# Fitting an antibody to a PadR regulator

An aspartate sits in a short loop of the target, a PadR family transcriptional regulator from Bacillota, where an arginine and a tyrosine of the starting antibody Fv converge on it. Around it, helices and strands offer aromatic rings, leucines and more acidic side chains.

Target sequence: MQLSQFPQFEIIILHLLKQQDFSGEHIYQILNKHFQIIEGDILISLFFLQDTHLISSYSLENIVFYHIEDPGLVRYTTLKREYQNIHQSMEALFQNEKTKIQ

Starting design: VH: EVQLVESGGGLVQPGGSLRLSCAASGFTYSVRIGNWVRQAPGKGLEWVGQIRKYTTTITTHYAESVKGRFTISRDDSKNSLYLQMNSLKTEDTAVYYCARSLMRAIYFAYWGQGTTVTVSS VL: DIVMTQTPLSLSVTPGQPASISCKSSQSLEDEYGINYLNWVLQKPGQSPQRLIYEASKQFSGVPDRFSGSGSGTDFTLKISRVEAEDVGVYYCMQDLGGDTFGQGTKLEIK

Predicted structure:
Amino acid sequence: MQLSQFPQFEIIILHLLKQQDFSGEHIYQILNKHFQIIEGDILISLFFLQDTHLISSYSLENIVFYHIEDPGLVRYTTLKREYQNIHQSMEALFQNEKTKIQ
Amino acid sequence: EVQLVESGGGLVQPGGSLRLSCAASGFTYSVRIGNWVRQAPGKGLEWVGQIRKYTTTITTHYAESVKGRFTISRDDSKNSLYLQMNSLKTEDTAVYYCARSLMRAIYFAYWGQGTTVTVSS
Amino acid sequence: DIVMTQTPLSLSVTPGQPASISCKSSQSLEDEYGINYLNWVLQKPGQSPQRLIYEASKQFSGVPDRFSGSGSGTDFTLKISRVEAEDVGVYYCMQDLGGDTFGQGTKLEIK
């Protein structure tokens, strides 16, 4: 079993590519708007997603674009559900700690 | 090299039908968005409609002026886009262009040379 | 439908001088990712339309550097830094956020 070095980028990149194809520059600019990231980390994440056959790439006008494949759609659904479950659990824990400590 | 070739234009009487074709070549993968755009003599460009395929979903959208009369379809095995025009009116007289792209808004549109449709008595 | 409004509708320019064309949309063309779905297209006399600018400001390959696009949201501008004789034609802005709707066109002529 192969694991992503940046699992937080895996779900976000798959989410973006579920909407439409994007170039690596588009993905970098979108993520960098919300996170302080290194472009190399995005490239590593894209390589991982390609190597595991979740996405594919193609070149047009000398720009590399990415496309989500059927396994990537399945993976995204699983990751989104897991994230939502974790988020709900953490919110409950944070509320309990908030009332306990202060 | 990407090429788009429209065909099927001609002269038709009001109430008649025509079927336009747009054959695409030079793409290395399936073209996902197809548009038809028309230009009446001496007028500007007018969008007619769009067919989009992304993942497993195919959607169509039409300009109000042609809704219910025109149908866009695609044949991915032939990399072709079609416009079926029914109940033609004199106002439909135009050069019809095929414009195709991989994704809306972020990617390029390629344009054909156009095919002329004349609707007159 | 998103309505696209261009100004001016006609422009006469001395060769070597700049030109500027405005395009306004009836609603924002910017999506939740900050991408503006605005294109510029040129139709030269007797020819089919050709692509110039996508994403408001990005040039297609082969487009001369004298063409530049700017703007966001509802207000966009195409600039030609030094007009040449070959730039004659009708310029259209075009949105592809929801369908493909065109501005009225701006006819560029040489004085």

All structures and binding effects described here are computed, and none is measured. Numbering runs sequentially along each chain rather than following an antibody scheme. Antibody residues are labelled heavy or light; unlabelled residues, such as that aspartate, D21, belong to the target. Each mutant is built on and compared with the working design, the best so far.

## 1. Light E55D+S61Y

In CDR-L2, light E55 lies against H26 and hydrogen-bonds to it, while light S61 hydrogen-bonds to E61. The mutant is predicted to be deleterious and is set aside. Neither new side chain can be placed reliably, so contacts cannot explain the result.

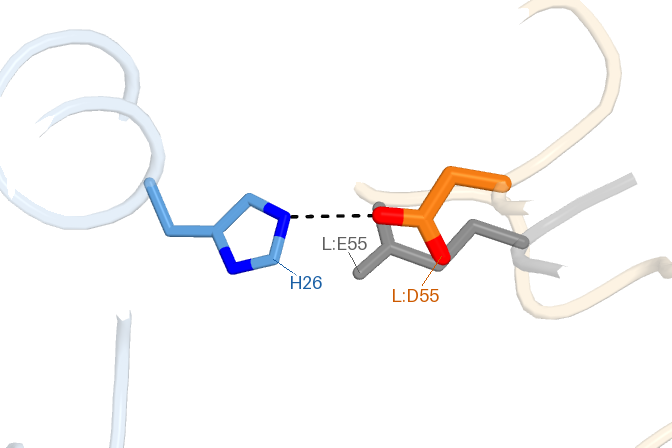
Light E55D beside target H26, with the old side chain gray, the new one orange and the target blue. Each close-up shows one of several predicted models, with close polar atoms joined by dashes; a bond that most other predictions lack is treated as absent in the text.

## 2. Heavy Y54Q+M103Q

Heavy Y54 in CDR-H2 hydrogen-bonds to D21 and the L17 backbone and rests against K18, Q19, Q20 and H67. Heavy M103 in CDR-H3 touches D21. The pair is predicted to be neutral and is not kept.

Heavy Q54 preserves the hydrogen bonds but loses K18 and H67, while heavy Q103 adds F65. An amide can apparently do the tyrosine's polar work, though gains and losses may also cancel.

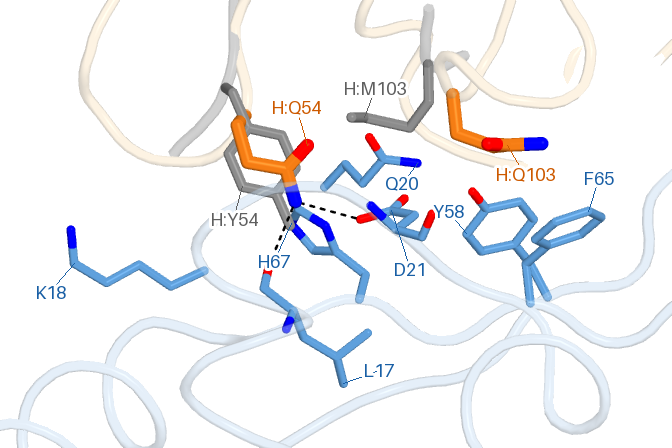
Heavy Y54Q+M103Q with target residues including L17, D21, F65 and H67.

## 3. Heavy T55H + light F60Y

Heavy T55 in CDR-H2 touches only L73, and light F60 in CDR-L2 has no lasting contact. This mutant comes out ahead in the prediction and becomes the working design.

The histidine spreads across H67, I68, E69 and L73, hydrogen-bonding to D70 and the I68 backbone. Light Y60 merely grazes E61. A larger, polar ring reaching surface that threonine cannot is the likelier explanation, although neither change is tested alone.

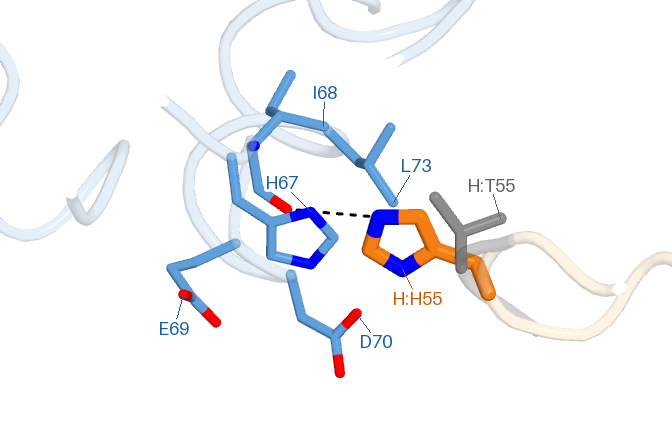
Heavy T55H with target H67, I68, E69, D70 and L73.

## 4. Heavy Y110D + light I35V

Heavy Y110 in CDR-H3 hydrogen-bonds to E61, and light I35 in CDR-L1 brushes F22. The combination comes out behind in the prediction and is dropped.

Light V35 settles against H26 and I30, but heavy D110 holds no contact, and heavy H55 loses its bond to D70. Putting a carboxylate near the acidic E61 plausibly contributes.

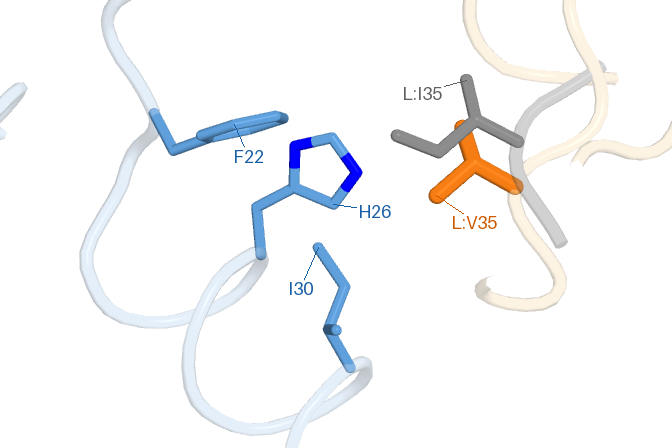
Light I35V with target F22, H26 and I30.

## 5. Heavy Y29R+I106M+F108M + light N36T

Heavy Y29 in CDR-H1 leans on Y58, and heavy I106 in CDR-H3 on F65. Heavy F108 and light N36 have no steady partners on the target. Together the changes are predicted to be beneficial, and all are carried forward.

Heavy R29 keeps Y58 and adds a salt bridge to E69, while heavy M106 extends over L60, E61 and F65. The other two positions stay unengaged. Complementary charge and methionine's flexible reach may both help, but their shares are unknown.

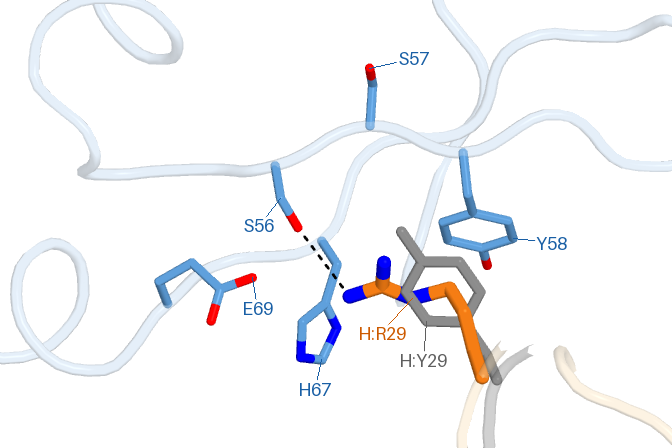
Heavy Y29R with target residues including Y58 and E69.

## 6. Heavy R32W + light S61G

Heavy R32 in CDR-H1 forms a salt bridge with D21 and a hydrogen bond with H67. Light S61 bonds to E61 through its backbone. The predicted effect is neutral, so the working design stands.

Neither replacement keeps a steady contact, and the contacts do not explain why this costs so little. A conspicuous salt bridge need not be essential.

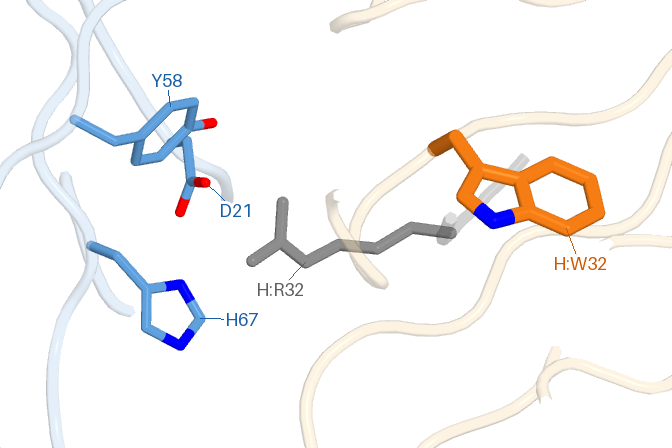
Heavy R32W with target D21, Y58 and H67.

## 7. Heavy Y110R + light Y33W

Heavy Y110 now only skims L60 and E61, while light Y33 in CDR-L1 nestles against L16, F22 and I30. Predicted to be deleterious, the mutant is discarded.

Heavy R110 gains a salt bridge to E61, but heavy M106 loses L60 and E61, which heavy M108 now touches. Light W33 trades F22 for H15. Disturbed packing at either site may outweigh the new charge pair.

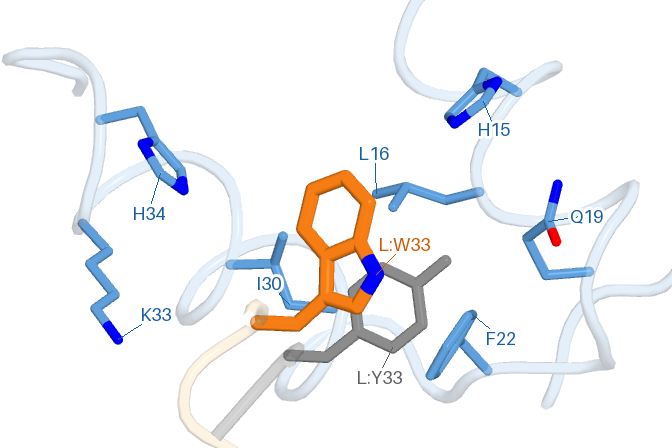
Light Y33W with target residues including H15, L16, F22 and I30.

## 8. Heavy M103V

At this stage heavy M103 rests on L60 and F65. This single change is predicted to be beneficial and joins the working design.

Valine touches the same residues, so the contacts give no clear reason. Perhaps a short, branched side chain fills this hydrophobic spot while giving up less freedom of movement than methionine.

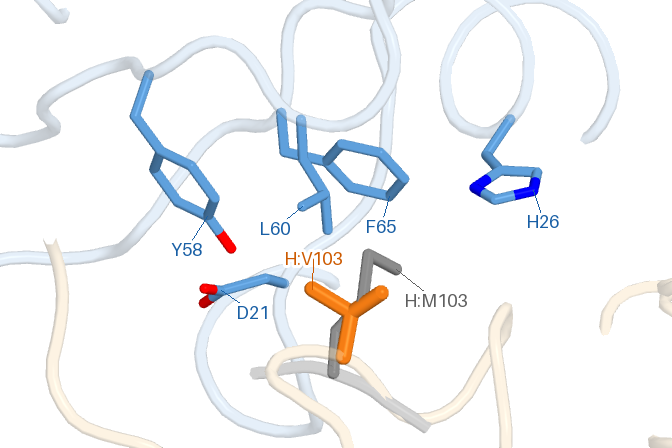
Heavy M103V with target residues including L60 and F65.

## 9. Heavy R32K

Heavy R32 pairs with the carboxylate of D21. Lysine comes out level in the prediction, and arginine stays. The salt bridge survives, as expected when one long, positive side chain replaces another.

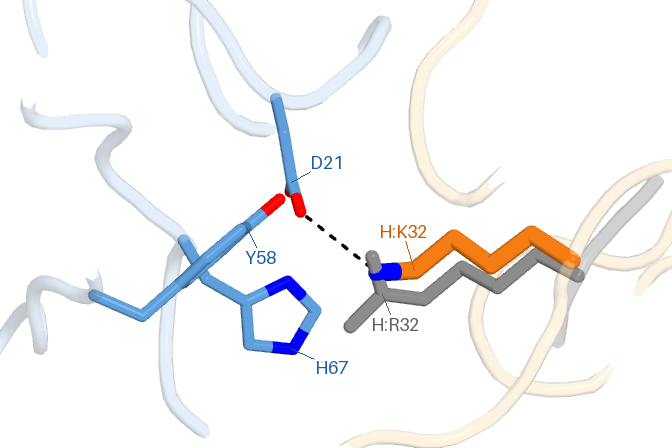
Heavy R32K with target D21, Y58 and H67.

## 10. Light E55R+S61A

Light E55 still touches and hydrogen-bonds to H26, and the light S61 backbone bonds to E61. The prediction puts this mutant behind, and neither change is kept.

Light R55 retains the H26 interactions, whereas light A61 touches E61 without a hydrogen bond. Elsewhere, light Y33 leaves F22 and bonds to H15, and light K58 pairs with E25. The charge reversal may unsettle neighboring loops, but these mixed shifts leave the cause unclear.

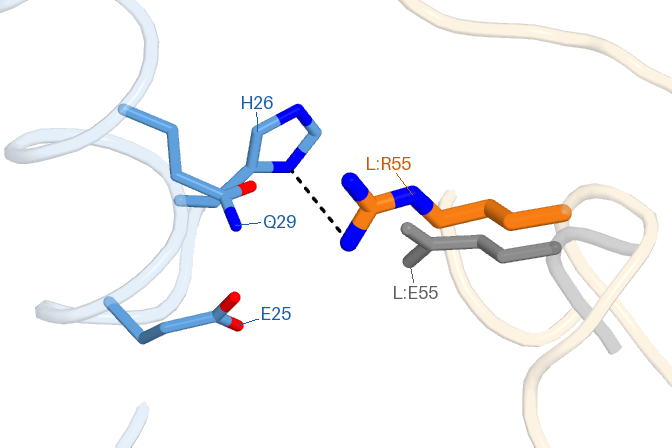
Light E55R with target E25, H26 and Q29.

## 11. Heavy R104K + light A56V

Heavy R104 in CDR-H3 lies along Q20, and light A56 in CDR-L2 makes no steady contact. The pair comes out ahead in the prediction and is adopted.

Their own contacts are unchanged, but nearby light K58 forms a salt bridge with E25, light Y60 meets E61, and light S61 adds a hydrogen bond to E61. The benefit may therefore be indirect, through a better-seated CDR-L2.

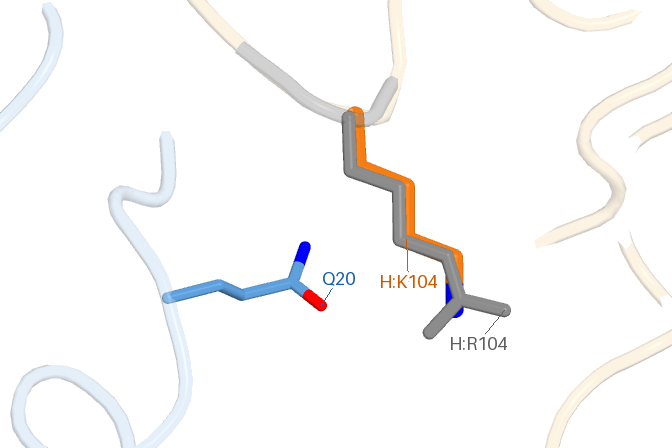
Heavy R104K with target Q20.

## 12. Heavy A105S

Heavy A105 in CDR-H3 only just reaches H26. Serine is predicted to be neutral and is not retained.

It grazes H26 and F65, while light I35 loses F22 and light K58 loses E25. The added hydroxyl finds no hydrogen-bond partner on the target, which may be why it offers nothing.

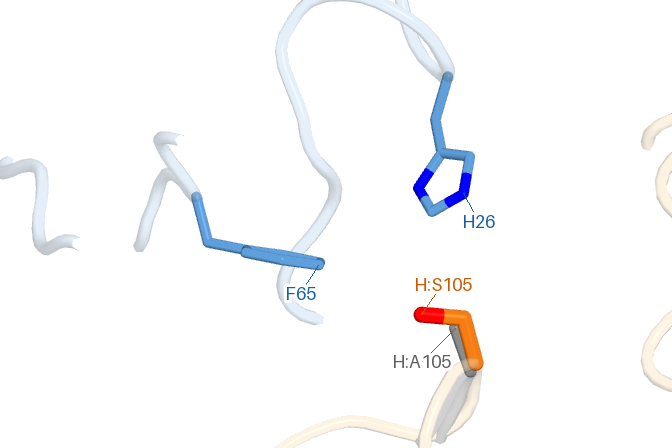
Heavy A105S with target H26 and F65.

## 13. Heavy R29Y + light S61Y

Heavy R29 now touches only Y58, and light S61 hydrogen-bonds to E61 through backbone and side chain. These changes are predicted to be deleterious, leaving the working design in place.

Heavy Y29 still meets Y58. Light Y61 presses against E61 and N62 and keeps the backbone bond, but the side-chain bond disappears, as does the contact of light Y60 with E61. Crowding here, or less positive charge facing an acidic target surface, could be responsible.

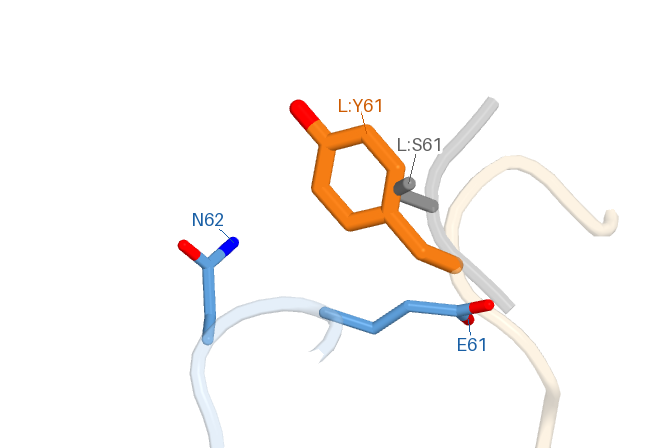
Light S61Y with target E61 and N62.

## 14. Heavy K104R+A105Y+M106I + light Y60F

Heavy K104 touches Q20, heavy A105 grazes H26, heavy M106 covers L60, E61 and F65, and light Y60 meets E61. The mutant comes out behind in the prediction and is set aside.

Heavy Y105 lies against F22, H26 and F65 and hydrogen-bonds to H26 and the S23 backbone. However, heavy I106 loses E61 and heavy R104 loosens from Q20, while light F60 keeps its contact. The three reversions may outweigh the tyrosine, or its bulk may itself strain the loop.

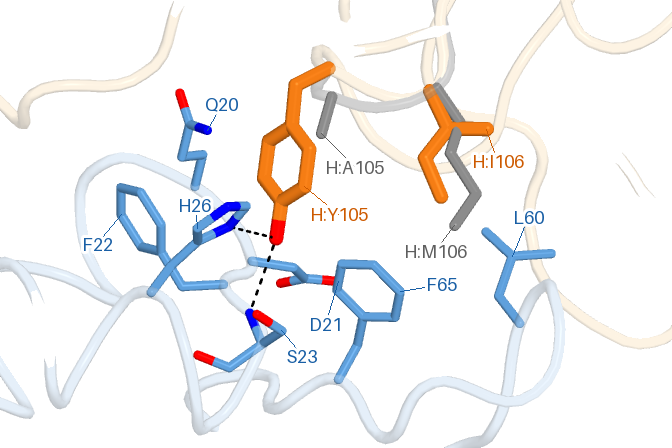
Heavy A105Y+M106I with target residues including F22, S23, H26, L60 and F65.

## 15. Heavy R32M+L102Y+K104S + light Y37Q

Heavy R32 engages D21, Y58 and H67. In CDR-H3, heavy L102 touches L60 and heavy K104 touches Q20, to which light Y37 in CDR-L1 hydrogen-bonds. The set is predicted to be neutral and is not adopted.

Heavy Y102 keeps L60, while the other replacements make faint contact or none. New packing by heavy Y54 on D21, heavy V103 on Y58 and heavy A105 on F65 may offset the lost polar bonds.

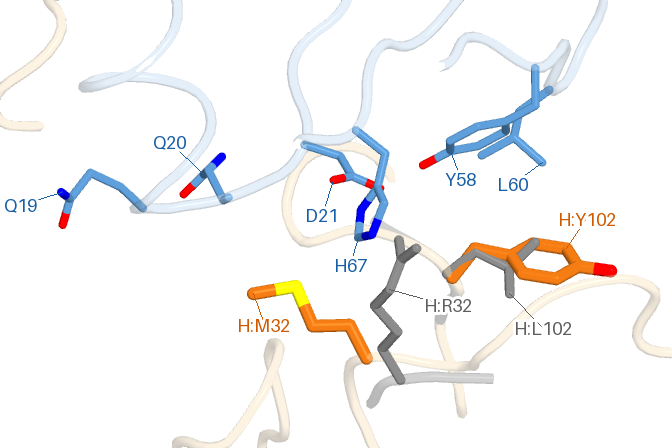
Heavy R32M+L102Y with target residues including Q20, D21, Y58 and L60.

## What the target asks of a binder

The best design is mutant 11, which carries heavy Y29R+T55H+M103V+R104K+I106M+F108M and light N36T+A56V+F60Y. It comes out far ahead of the start in the prediction, with moderate confidence in its modelled interface.

Final design: VH: EVQLVESGGGLVQPGGSLRLSCAASGFTRSVRIGNWVRQAPGKGLEWVGQIRKYHTTITTHYAESVKGRFTISRDDSKNSLYLQMNSLKTEDTAVYYCARSLVKAMYMAYWGQGTTVTVSS VL: DIVMTQTPLSLSVTPGQPASISCKSSQSLEDEYGITYLNWVLQKPGQSPQRLIYEVSKQYSGVPDRFSGSGSGTDFTLKISRVEAEDVGVYYCMQDLGGDTFGQGTKLEIK

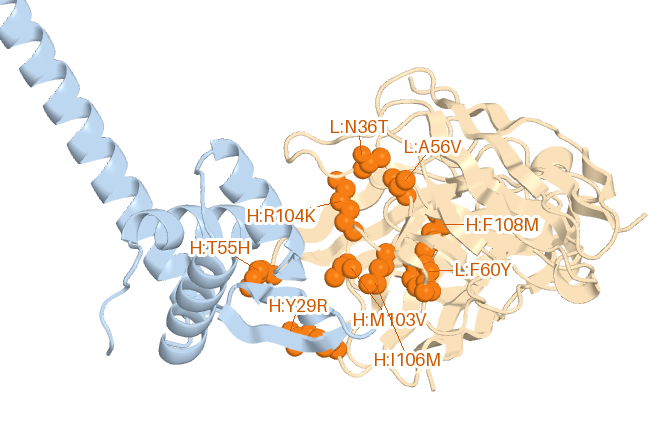
The final complex, with the target pale blue, the antibody pale orange and side chains that differ from the start as orange spheres.

On the strand residues L60 and F65, the predictions favor well-fitted hydrophobic side chains: valine at heavy 103, the only gain isolated by a single change, and probably methionine at heavy 106. They also favor designs with a hydrogen-bonding ring at heavy 55, beside I68, and arginine at heavy 29, beside Y58.

Around D21, heavy 54 supplies hydrogen bonds as either tyrosine or glutamine, while the salt bridge from heavy 32 appears dispensable. On the light chain, the favored designs keep tyrosine at 33 against L16, F22 and I30, glutamate at 55 against H26, and a small serine at 61 beside E61.

The predictions disfavor mutants that place either charge at heavy 110, replace light E55, or put tryptophan at light 33 or tyrosine at light 61, although each warning comes from paired changes. Added contacts alone do not ensure a predicted gain, so judge a change also by what its neighbors lose.